Client: My target is ribonuclease P protein component 1, with this sequence: MTLTAQNLVRHELTGMEVEVVISKDPNKIGIKGVVVEESKNLLTIKTSKNETKIPKKECVFRFKLGGQKIDINGEKLVGRPEDRIKR

The starting binder is an antibody Fv: VH: EVQLLESGGGLVQPGGSLRLSCAASGFTIRYYAMSWVRQAPGKGLEWVSSIRRRSDSTYYADSVKGRFTISRDNSKNTLYLQMNSLRAEDTAVYYCARLKFSFNPSRSDKAVWGQGTTVTVSS VL: QAVLTQPASLSASPGASASLTCTLRSGLNVGGYIIYWYQQKPGSPPQYLLRYLDDSFKQQGSGVPSRFSGSKDASANAGILLISGLQSEDEADYYCMIEHDDKIVFGGGTKLTVL

In silico complex, binder last:
């Protein structure tokens, strides 16, 4: 399955490699790791040093699965995983 | 006022070296990925190199990999490009640029380009 | 195949619209890329115009007139820069840019002539 912005919003994000490429908080830009948890409004990203909770609304995320990278507006990822997947 | 000012260009023989500098003002360079972009006479824009803010990971165009080194000194708010083994095809105006920027709703964040510094590689 | 393809030139009359395309090569999906647009006039560095990911994330550069806008044509796999109400000062070179495989990629540029 080829990742696209449309099908990514319907997938479980836990386990995906992610980078924050745009954020309202400049200290969040460049945070890179693996999604270890997700809630309605937050992604928890495990980096090499720590876990960081990143608001979905305020960021553009770059997801990587295999050799593909997809930038997605975090606003499209708002919602509990089970609710997004049903749509 | 956000500005980038390049320096260090000049005339050099093939095989020679130059080091370009880019002094940043009005923003803190460590918060941003920074890039060098060049433009040969009469040609389009060609990305040369970037350095990421966090890991200082560096990336290079294939045409310069192994010959050019990007670096920065955050204490001097300055970006560098060390250019070795220069070739005629490296002749260009070299721009320092902030090409990616934050999503900052209180100000329209934008790309910032310097005025460029000219590198001429000629026998 | 180049990662980004732009037509080399485009002409349009004052007051008309110009639609500048930036086509991603086969195998890439324009929907997953932020498309950046730059304007360059002779003898000057490029200037940022705007960037576009989707309707919820698009940003006009400071001081860029609202007659410049960005969009995408998914069926053509292309980013679009639309310039409406063309003025003589819009005559310039226009570049699109993306980040792909951790590298910055520019299109070849389109020279817009306003007749």
């Amino acid at each position: 399955m080829t990742l696209t912005a449309q099908n990514l919003v319907r997938h479980e994000l836990t386990g995906m490699e992610v980078e924050v490429v745009i954020s309202k908080d400049p200290n969040k830009i460049g945070i890179k790791g693996v999604v270890v948890e997700e809630s309605k409004n937050l992604l928890t990203i495990k980096t090499s040093k720590n876990e960081t909770k990143i608001p979905k609304k305020e960021c553009v995320f770059r997801f990587k699965l295999g050799g593909q990278k997809i930038d997605i507006n975090g606003e499209k990822l708002v919602g509990r995983p089970e609710d997004r997947i049903k749509r | 006022e956000v500005q980038l000012l390049e320096s260090g260009g000049g005339l050099v023989q093939p095989g020679g070296s130059l080091r370009l500098s880019c002094a940043a003002s009005g923003f803190t360079i460590r918060y941003y990925a920074m890039s060098w972009v060049r433009q040969a006479p009469g040609k389009g824009l060609e990305w040369v190199s970037s350095i990421r803010r966090r890991s200082d990971s560096t990336y290079y165009a294939d045409s310069v990999k192994g010959r050019f080194t990007i670096s920065r000194d955050n204490s001097k708010n300055t970006l560098y490009l060390q250019m070795n083994s220069l070739r005629a095809e490296d002749t260009a105006v070299y721009y320092c640029a902030r090409l990616k920027f934050s999503f900052n709703p209180s100000r329209s964040d934008k790309a910032v380009w310097g005025q460029g510094t000219t590198v001429t590689v000629s026998s | 195949q180049a990662v980004l393809t732009q037509p080399a030139s485009l002409s349009a009359s004052p007051g008309a619209s110009a639609s500048l395309t930036c086509t991603l090569r086969s195998g890439l999906n324009v929907g997953g890329y932020i498309i950046y647009w730059y304007q360059q006039k002779p003898g000057s560095p490029p200037q940022y115009l705007l960037r576009y990911l989707d309707d919820s994330f698009k940003q006009q550069g400071s001081g860029v007139p609202s007659r410049f806008s960005g969009s995408k044509d998914a069926s053509a796999n292309a980013g679009i820069l639309l310039i409406s109400g063309l003025q003589s000062e819009d005559e310039a070179d226009y570049y699109c840019m993306i980040e792909h495989d951790d590298k910055i990629v520019f299109g070849g540029g389109t020279k817009l002539t306003v007749l």

How does it sit on the target?

Consultant: Every structure and binding outcome here is a computed prediction, with no assay behind it. Numbering runs sequentially along each chain. Binder residues are marked heavy or light, and unmarked residues are the target's.

Heavy F103, in CDR-H3, rests against I22 and K24 and makes a backbone hydrogen bond with S23. Light G32, in CDR-L1, pairs its backbone with that of D71. Light I34, L53 and F57 cover strands around I22, V60 and I72, while heavy R53 and R54, in CDR-H2, bond to the backbone around P26, N27 and I29. Salt bridges join heavy R52 to E19, light D54 to K76, light E99 to R62 and light D102 to K69.

Client: Light L28, in CDR-L1, has no lasting target contact. Is light L28I an improvement over this baseline?

Consultant: No, it's a predicted step backward, and the complex has no reliable arrangement. The contacts don't explain why.

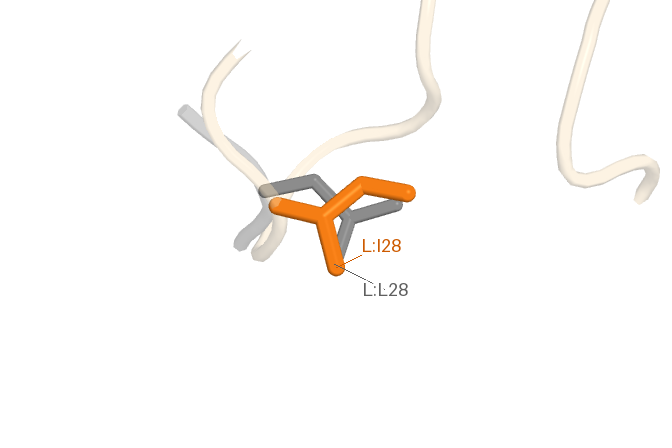
Light L28I, with no target residue near enough to draw; close-ups show old side chains in gray, new ones in orange and target residues in blue. Throughout, dashed lines are the polar contacts of just the one model drawn; a bond that most other predictions lack is treated as absent in the text.

Client: Heavy F103 lies against I22 and K24. If we swap in heavy F103L, does the binder hold on any differently?

Consultant: Yes, it is predicted to lose much of its hold. No convincing docking emerges, perhaps because leucine cannot replace the ring's broad face.

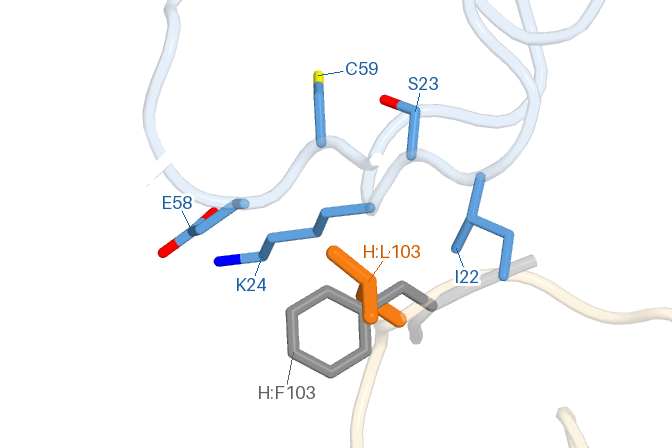
Heavy F103L beside target I22, S23, K24 and E58.

Client: Light G32 pairs with the D71 backbone. Would light G32D leave binding unaffected?

Consultant: No, predicted binding drops sharply, and the binder's placement becomes uncertain. A side chain probably crowds this close approach, and aspartate may also repel D71.

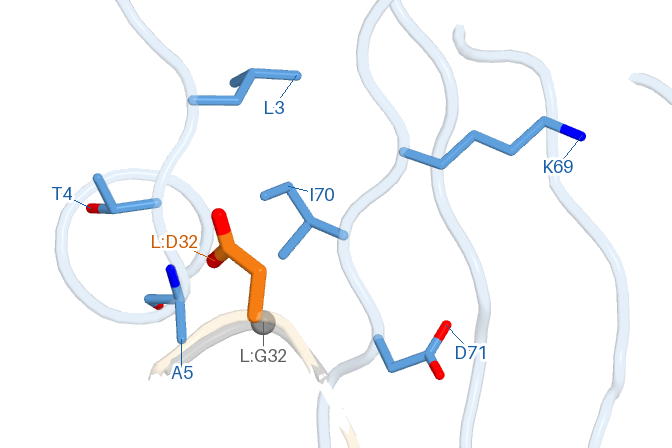
Light G32D, overlaid on the baseline pose, near target K69, I70 and D71.

Client: Heavy R53 bonds to the backbone of P26 and I29. Which direction does binding move with heavy R53Q?

Consultant: Upward, in the prediction, so this becomes the baseline. Glutamine keeps the bond to I29 and also nestles against it. A shorter, neutral hydrogen-bond donor may fit better beside that hydrophobic residue.

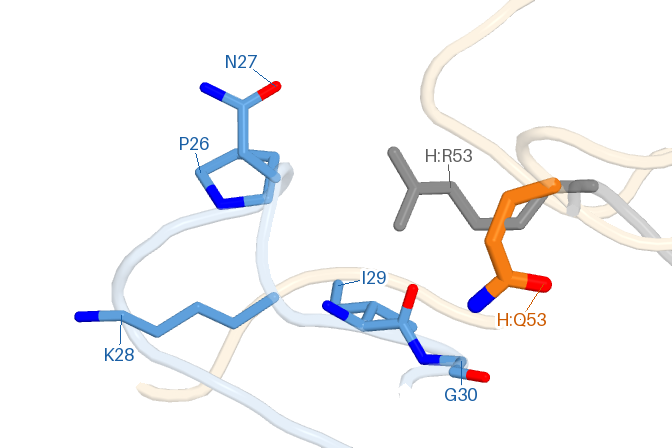
Heavy R53Q beside target P26, N27 and I29.

Client: Light L28 still has no lasting contact. With light L28I on this baseline, would the binder hold more firmly?

Consultant: No, it is expected to hold about as firmly, and the baseline stays. Isoleucine makes no lasting contact either, so its earlier cost seems to depend on the surrounding sequence.

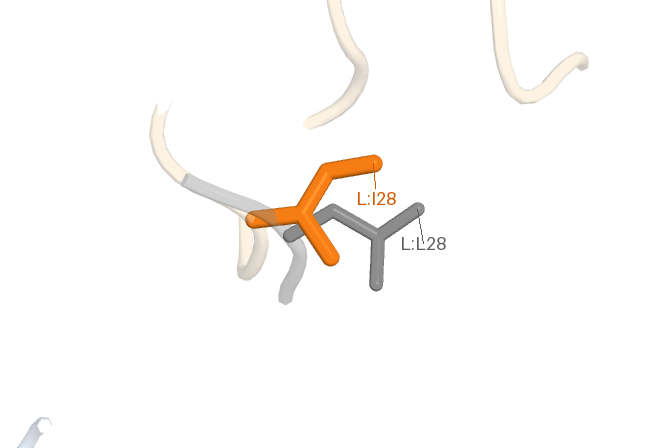
Light L28I, with no target residue close enough to show.

Client: Heavy Q53 touches I29, and light G32 pairs with D71. Is heavy Q53R/light G32N a gain or a loss?

Consultant: Seemingly a large loss, with no dependable pose predicted. Both substitutions are suspect: one reverses a gain, and the other puts a side chain where space may be tight.

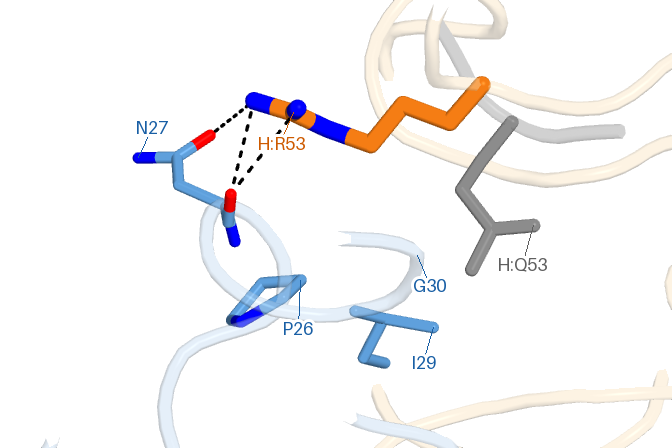
Heavy Q53R near target P26, N27 and I29.

Client: Heavy F103 now contacts I22, S23, K24 and E58, while light G31 grazes D71. Is heavy F103Y/light G31I an improvement?

Consultant: Yes, a predicted improvement, and both join the baseline. Tyrosine preserves the ring's contacts and the S23 backbone bond, while light I31 reaches A5 and Q6. That added packing could explain the gain, but neither substitution is tested alone.

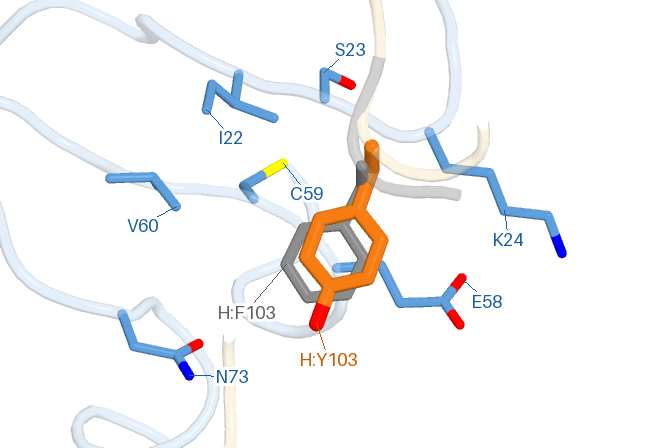
Heavy F103Y among target I22, K24, E58, V60 and N73.

Client: Heavy S102 brushes I22, S23, K24, P26 and I29, and light L28 has no steady partner. Does heavy S102L/light L28I change the hold?

Consultant: Yes, the modelled binder holds on better, and both carry forward. Heavy L102 settles on P26, while heavy Y103 adds contacts with C59 and V60 and a hydrogen bond to N73. A few contacts lapse, including light L53 with V60. Since light L28I alone shows no benefit on earlier baselines, leucine against the nonpolar proline ring is the likelier cause.

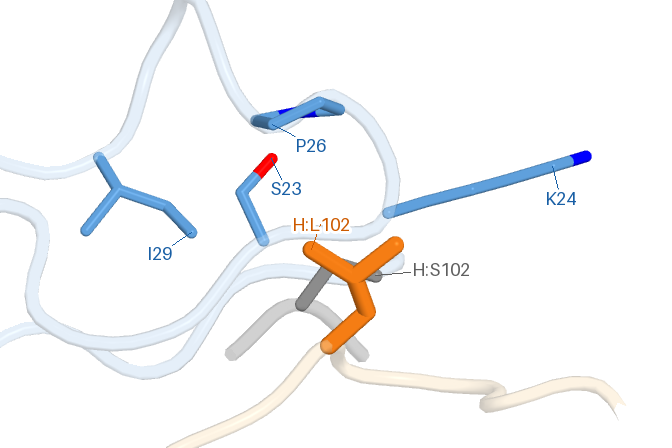
Heavy S102L beside target S23, K24, P26 and I29.

Client: In CDR-L2, light L53 lies on D71 and I72, and light F57 on I22, V60 and N73. Would light L53T/F57H leave binding unaffected?

Consultant: No, computed binding falls steeply, leaving no clear pose. Smaller, more polar side chains probably cover this largely hydrophobic patch poorly, though their effects can't be separated.

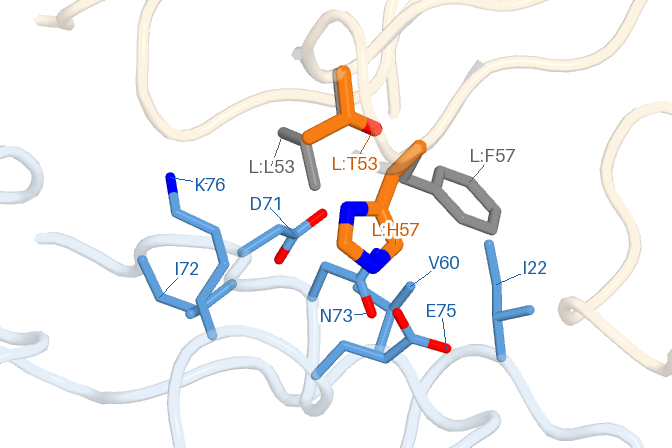
Light L53T/F57H, overlaid on the baseline pose, near target I22, V60, I72 and N73.

Client: Heavy L102 rests on P26, and heavy Y103 spans I22 to K24, E58 to V60, and N73. Which way does binding move with heavy L102Q/Y103Q?

Consultant: Downward, by prediction. Heavy Q102 shifts to I29, and heavy Q103 only skims I22, S23 and K24. Losing the ring's packing is a plausible cause.

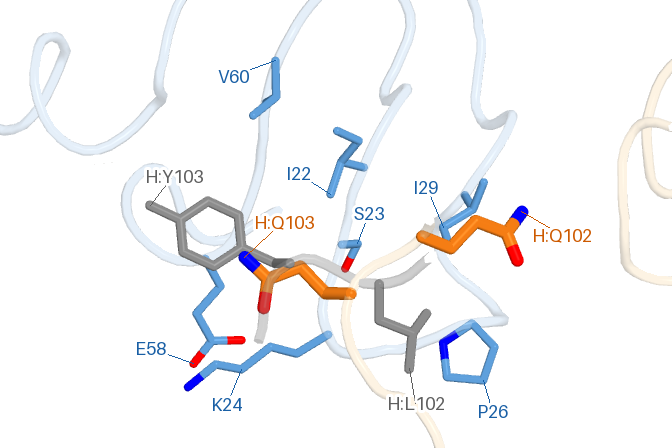
Heavy L102Q/Y103Q near target I22, K24, P26 and I29.

Client: Heavy Q53 leans on I29, and heavy Y103 bonds to S23 and N73. Would heavy Q53R/Y103L hold more firmly?

Consultant: No, far less firmly in the prediction. Arginine regains its backbone bonds to P26 and I29, but heavy L103 hardly reaches S23 and K24. Those bonds apparently cannot make up for the missing ring.

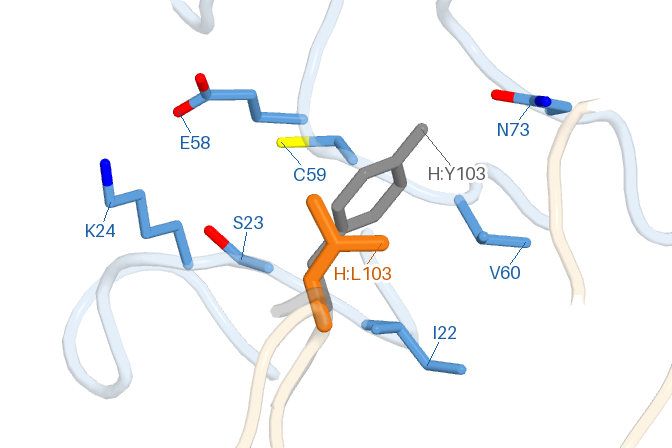
Heavy Y103L among target I22, S23, K24 and N73.

Client: Heavy L102 contacts P26, and heavy N104 grazes E58. Is heavy L102Y/N104K a gain or a loss?

Consultant: A loss, as modelled. Heavy Y102 lies on I29 instead, and the lysine finds no stable partner, even with acidic E58 nearby. Heavy Y103 also stops packing against N73, so either substitution may disturb how the loop sits.

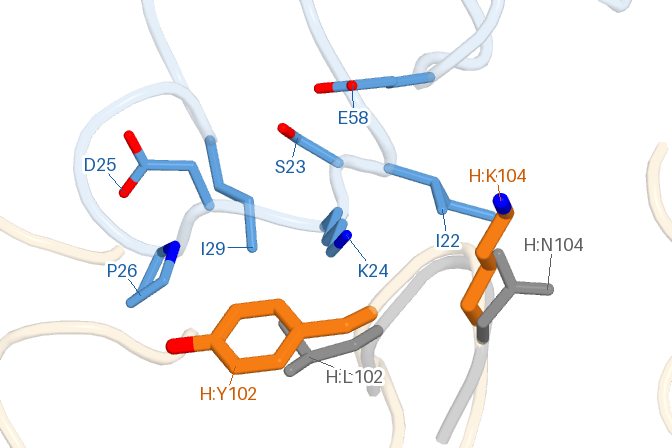
Heavy L102Y/N104K near target P26, I29 and E58.

Client: Is heavy Y103L alone an improvement, replacing the ring that lies between I22, V60 and N73?

Consultant: No, it's a large predicted step backward. Leucine keeps the S23 backbone bond and touches I22 and E58, but loses the wider packing and the N73 bond. This candidate isolates the side chain, suggesting that the backbone bond is not enough.

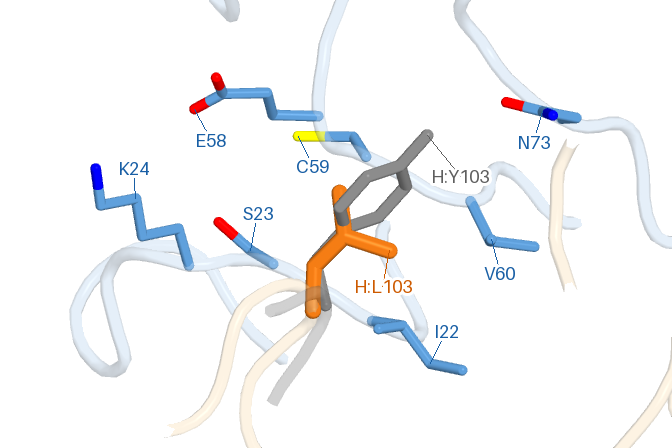
Heavy Y103L beside target I22, S23, E58 and V60.

Client: Heavy R54 bonds to the backbone of N27 and I29, and light G32 to that of D71. Does heavy R54Y/light G32W alter the hold?

Consultant: Yes, the predicted hold weakens greatly, and no trustworthy pose remains. Tryptophan likely obstructs the approach to D71, though removing the arginine may contribute.

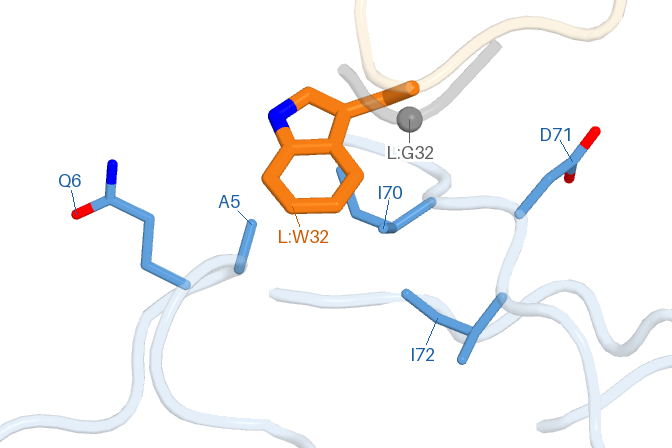
Light G32W near target A5, Q6 and D71.

Client: Would heavy L102N/Y103G leave binding unaffected, given the leucine's contact with P26 and the tyrosine's with I22, V60 and their neighbors?

Consultant: No, binding is expected to drop. Glycine barely meets S23, while heavy N102 takes over the S23 backbone bond and touches I29. That compensation may be why this candidate suffers less than heavy Y103L.

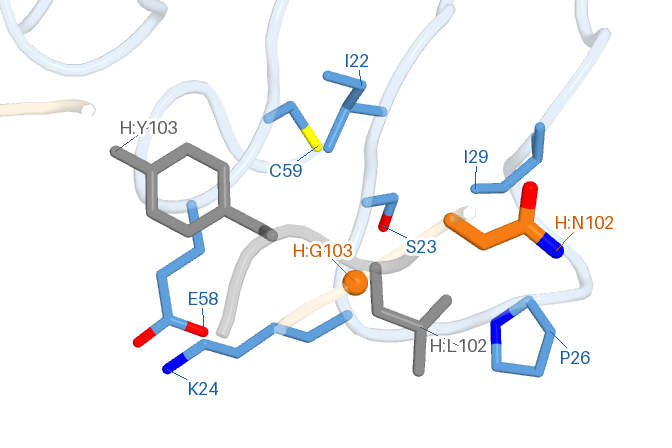
Heavy L102N/Y103G near target S23, P26 and I29.

Client: Light S56 bonds to N73 and rests against K76, while heavy R54 holds the N27 and I29 backbone. Where does binding go with heavy R54Y/light S56L?

Consultant: Far downward, as computed. Heavy Y54 bonds to the P26 backbone and lies on I29, light L56 only brushes N73 and E75, and heavy Y103 loses some packing. The original hydrogen bonds probably help seat the binder, but either substitution could be responsible.

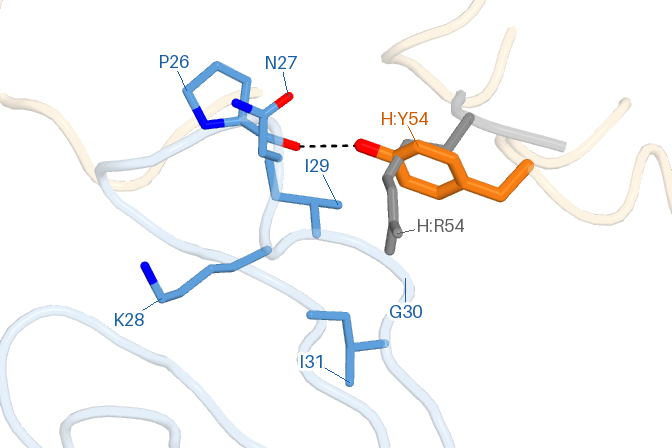
Heavy R54Y beside target P26, N27 and I29.

Client: Heavy Y103 reaches from I22 across to N73. Would heavy Y103V grip more firmly?

Consultant: No, the predicted grip is much weaker. Valine touches I22, S23 and E58 but makes neither of tyrosine's hydrogen bonds. It seems too short to span the site.

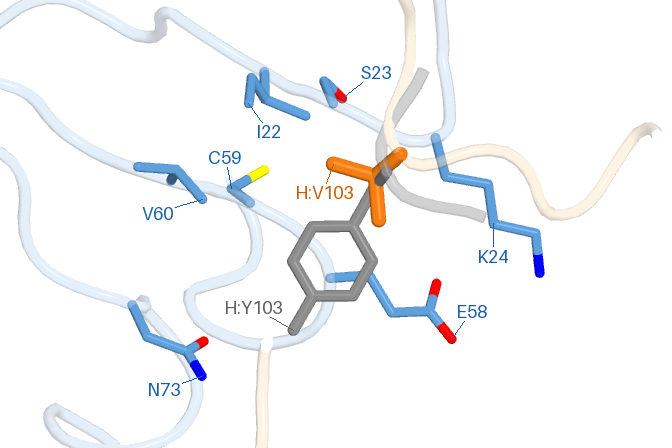
Heavy Y103V among target I22, S23, E58 and N73.

Client: Heavy Y31, in CDR-H1, skims P26 and N27, and heavy A111, in CDR-H3, has no lasting contact. Is heavy Y31R/A111P a gain or a loss?

Consultant: Seemingly neither; the prediction is a wash, and the baseline stays. Arginine skims the same residues and proline finds no partner, so both positions appear peripheral.

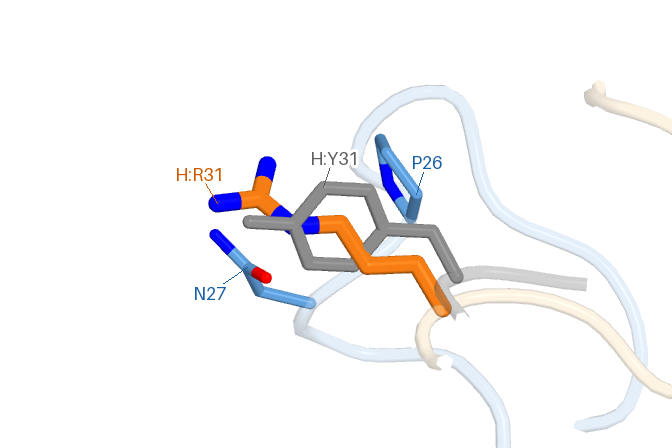
Heavy Y31R near target P26 and N27.

Client: Which design comes out best overall?

Consultant: The one carrying heavy R53Q/S102L/F103Y and light L28I/G31I. It is predicted to bind far better than the start, with a confidently modelled interface: VH: EVQLLESGGGLVQPGGSLRLSCAASGFTIRYYAMSWVRQAPGKGLEWVSSIRQRSDSTYYADSVKGRFTISRDNSKNTLYLQMNSLRAEDTAVYYCARLKFLYNPSRSDKAVWGQGTTVTVSS VL: QAVLTQPASLSASPGASASLTCTLRSGINVIGYIIYWYQQKPGSPPQYLLRYLDDSFKQQGSGVPSRFSGSKDASANAGILLISGLQSEDEADYYCMIEHDDKIVFGGGTKLTVL

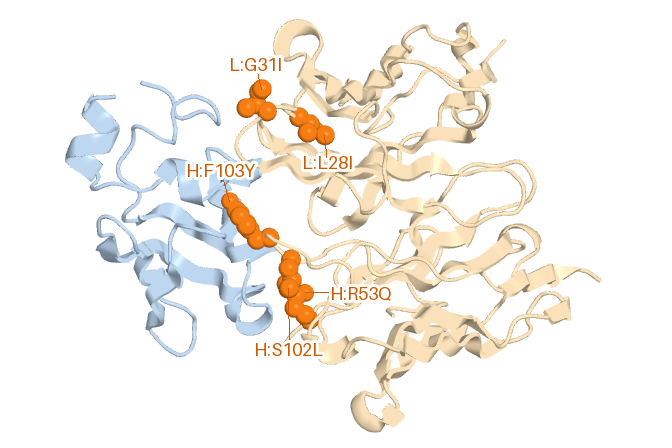
The whole final complex, with the target pale blue, the binder pale orange and side chains that differ from the start as orange spheres.

Client: What does this target want from a binder?

Consultant: The predictions favor an aromatic ring at heavy 103, where tyrosine covers the surface around I22 and V60, bonds to N73 and pairs its backbone with S23. Beside it, they favor leucine at heavy 102 against P26 and glutamine at heavy 53 against I29. Light 32 is best left as glycine, next to the D71 backbone.

Paired substitutions give less direct support for hydrophobic side chains at light 31, 53 and 57, and for hydrogen bonding from heavy R54 and light S56. The salt bridges to E19, R62, K69 and K76 persist, though no candidate tests them.

The predictions argue against removing the ring at heavy 103, adding a side chain at light 32, restoring arginine at heavy 53, or making light 53 and 57 polar together.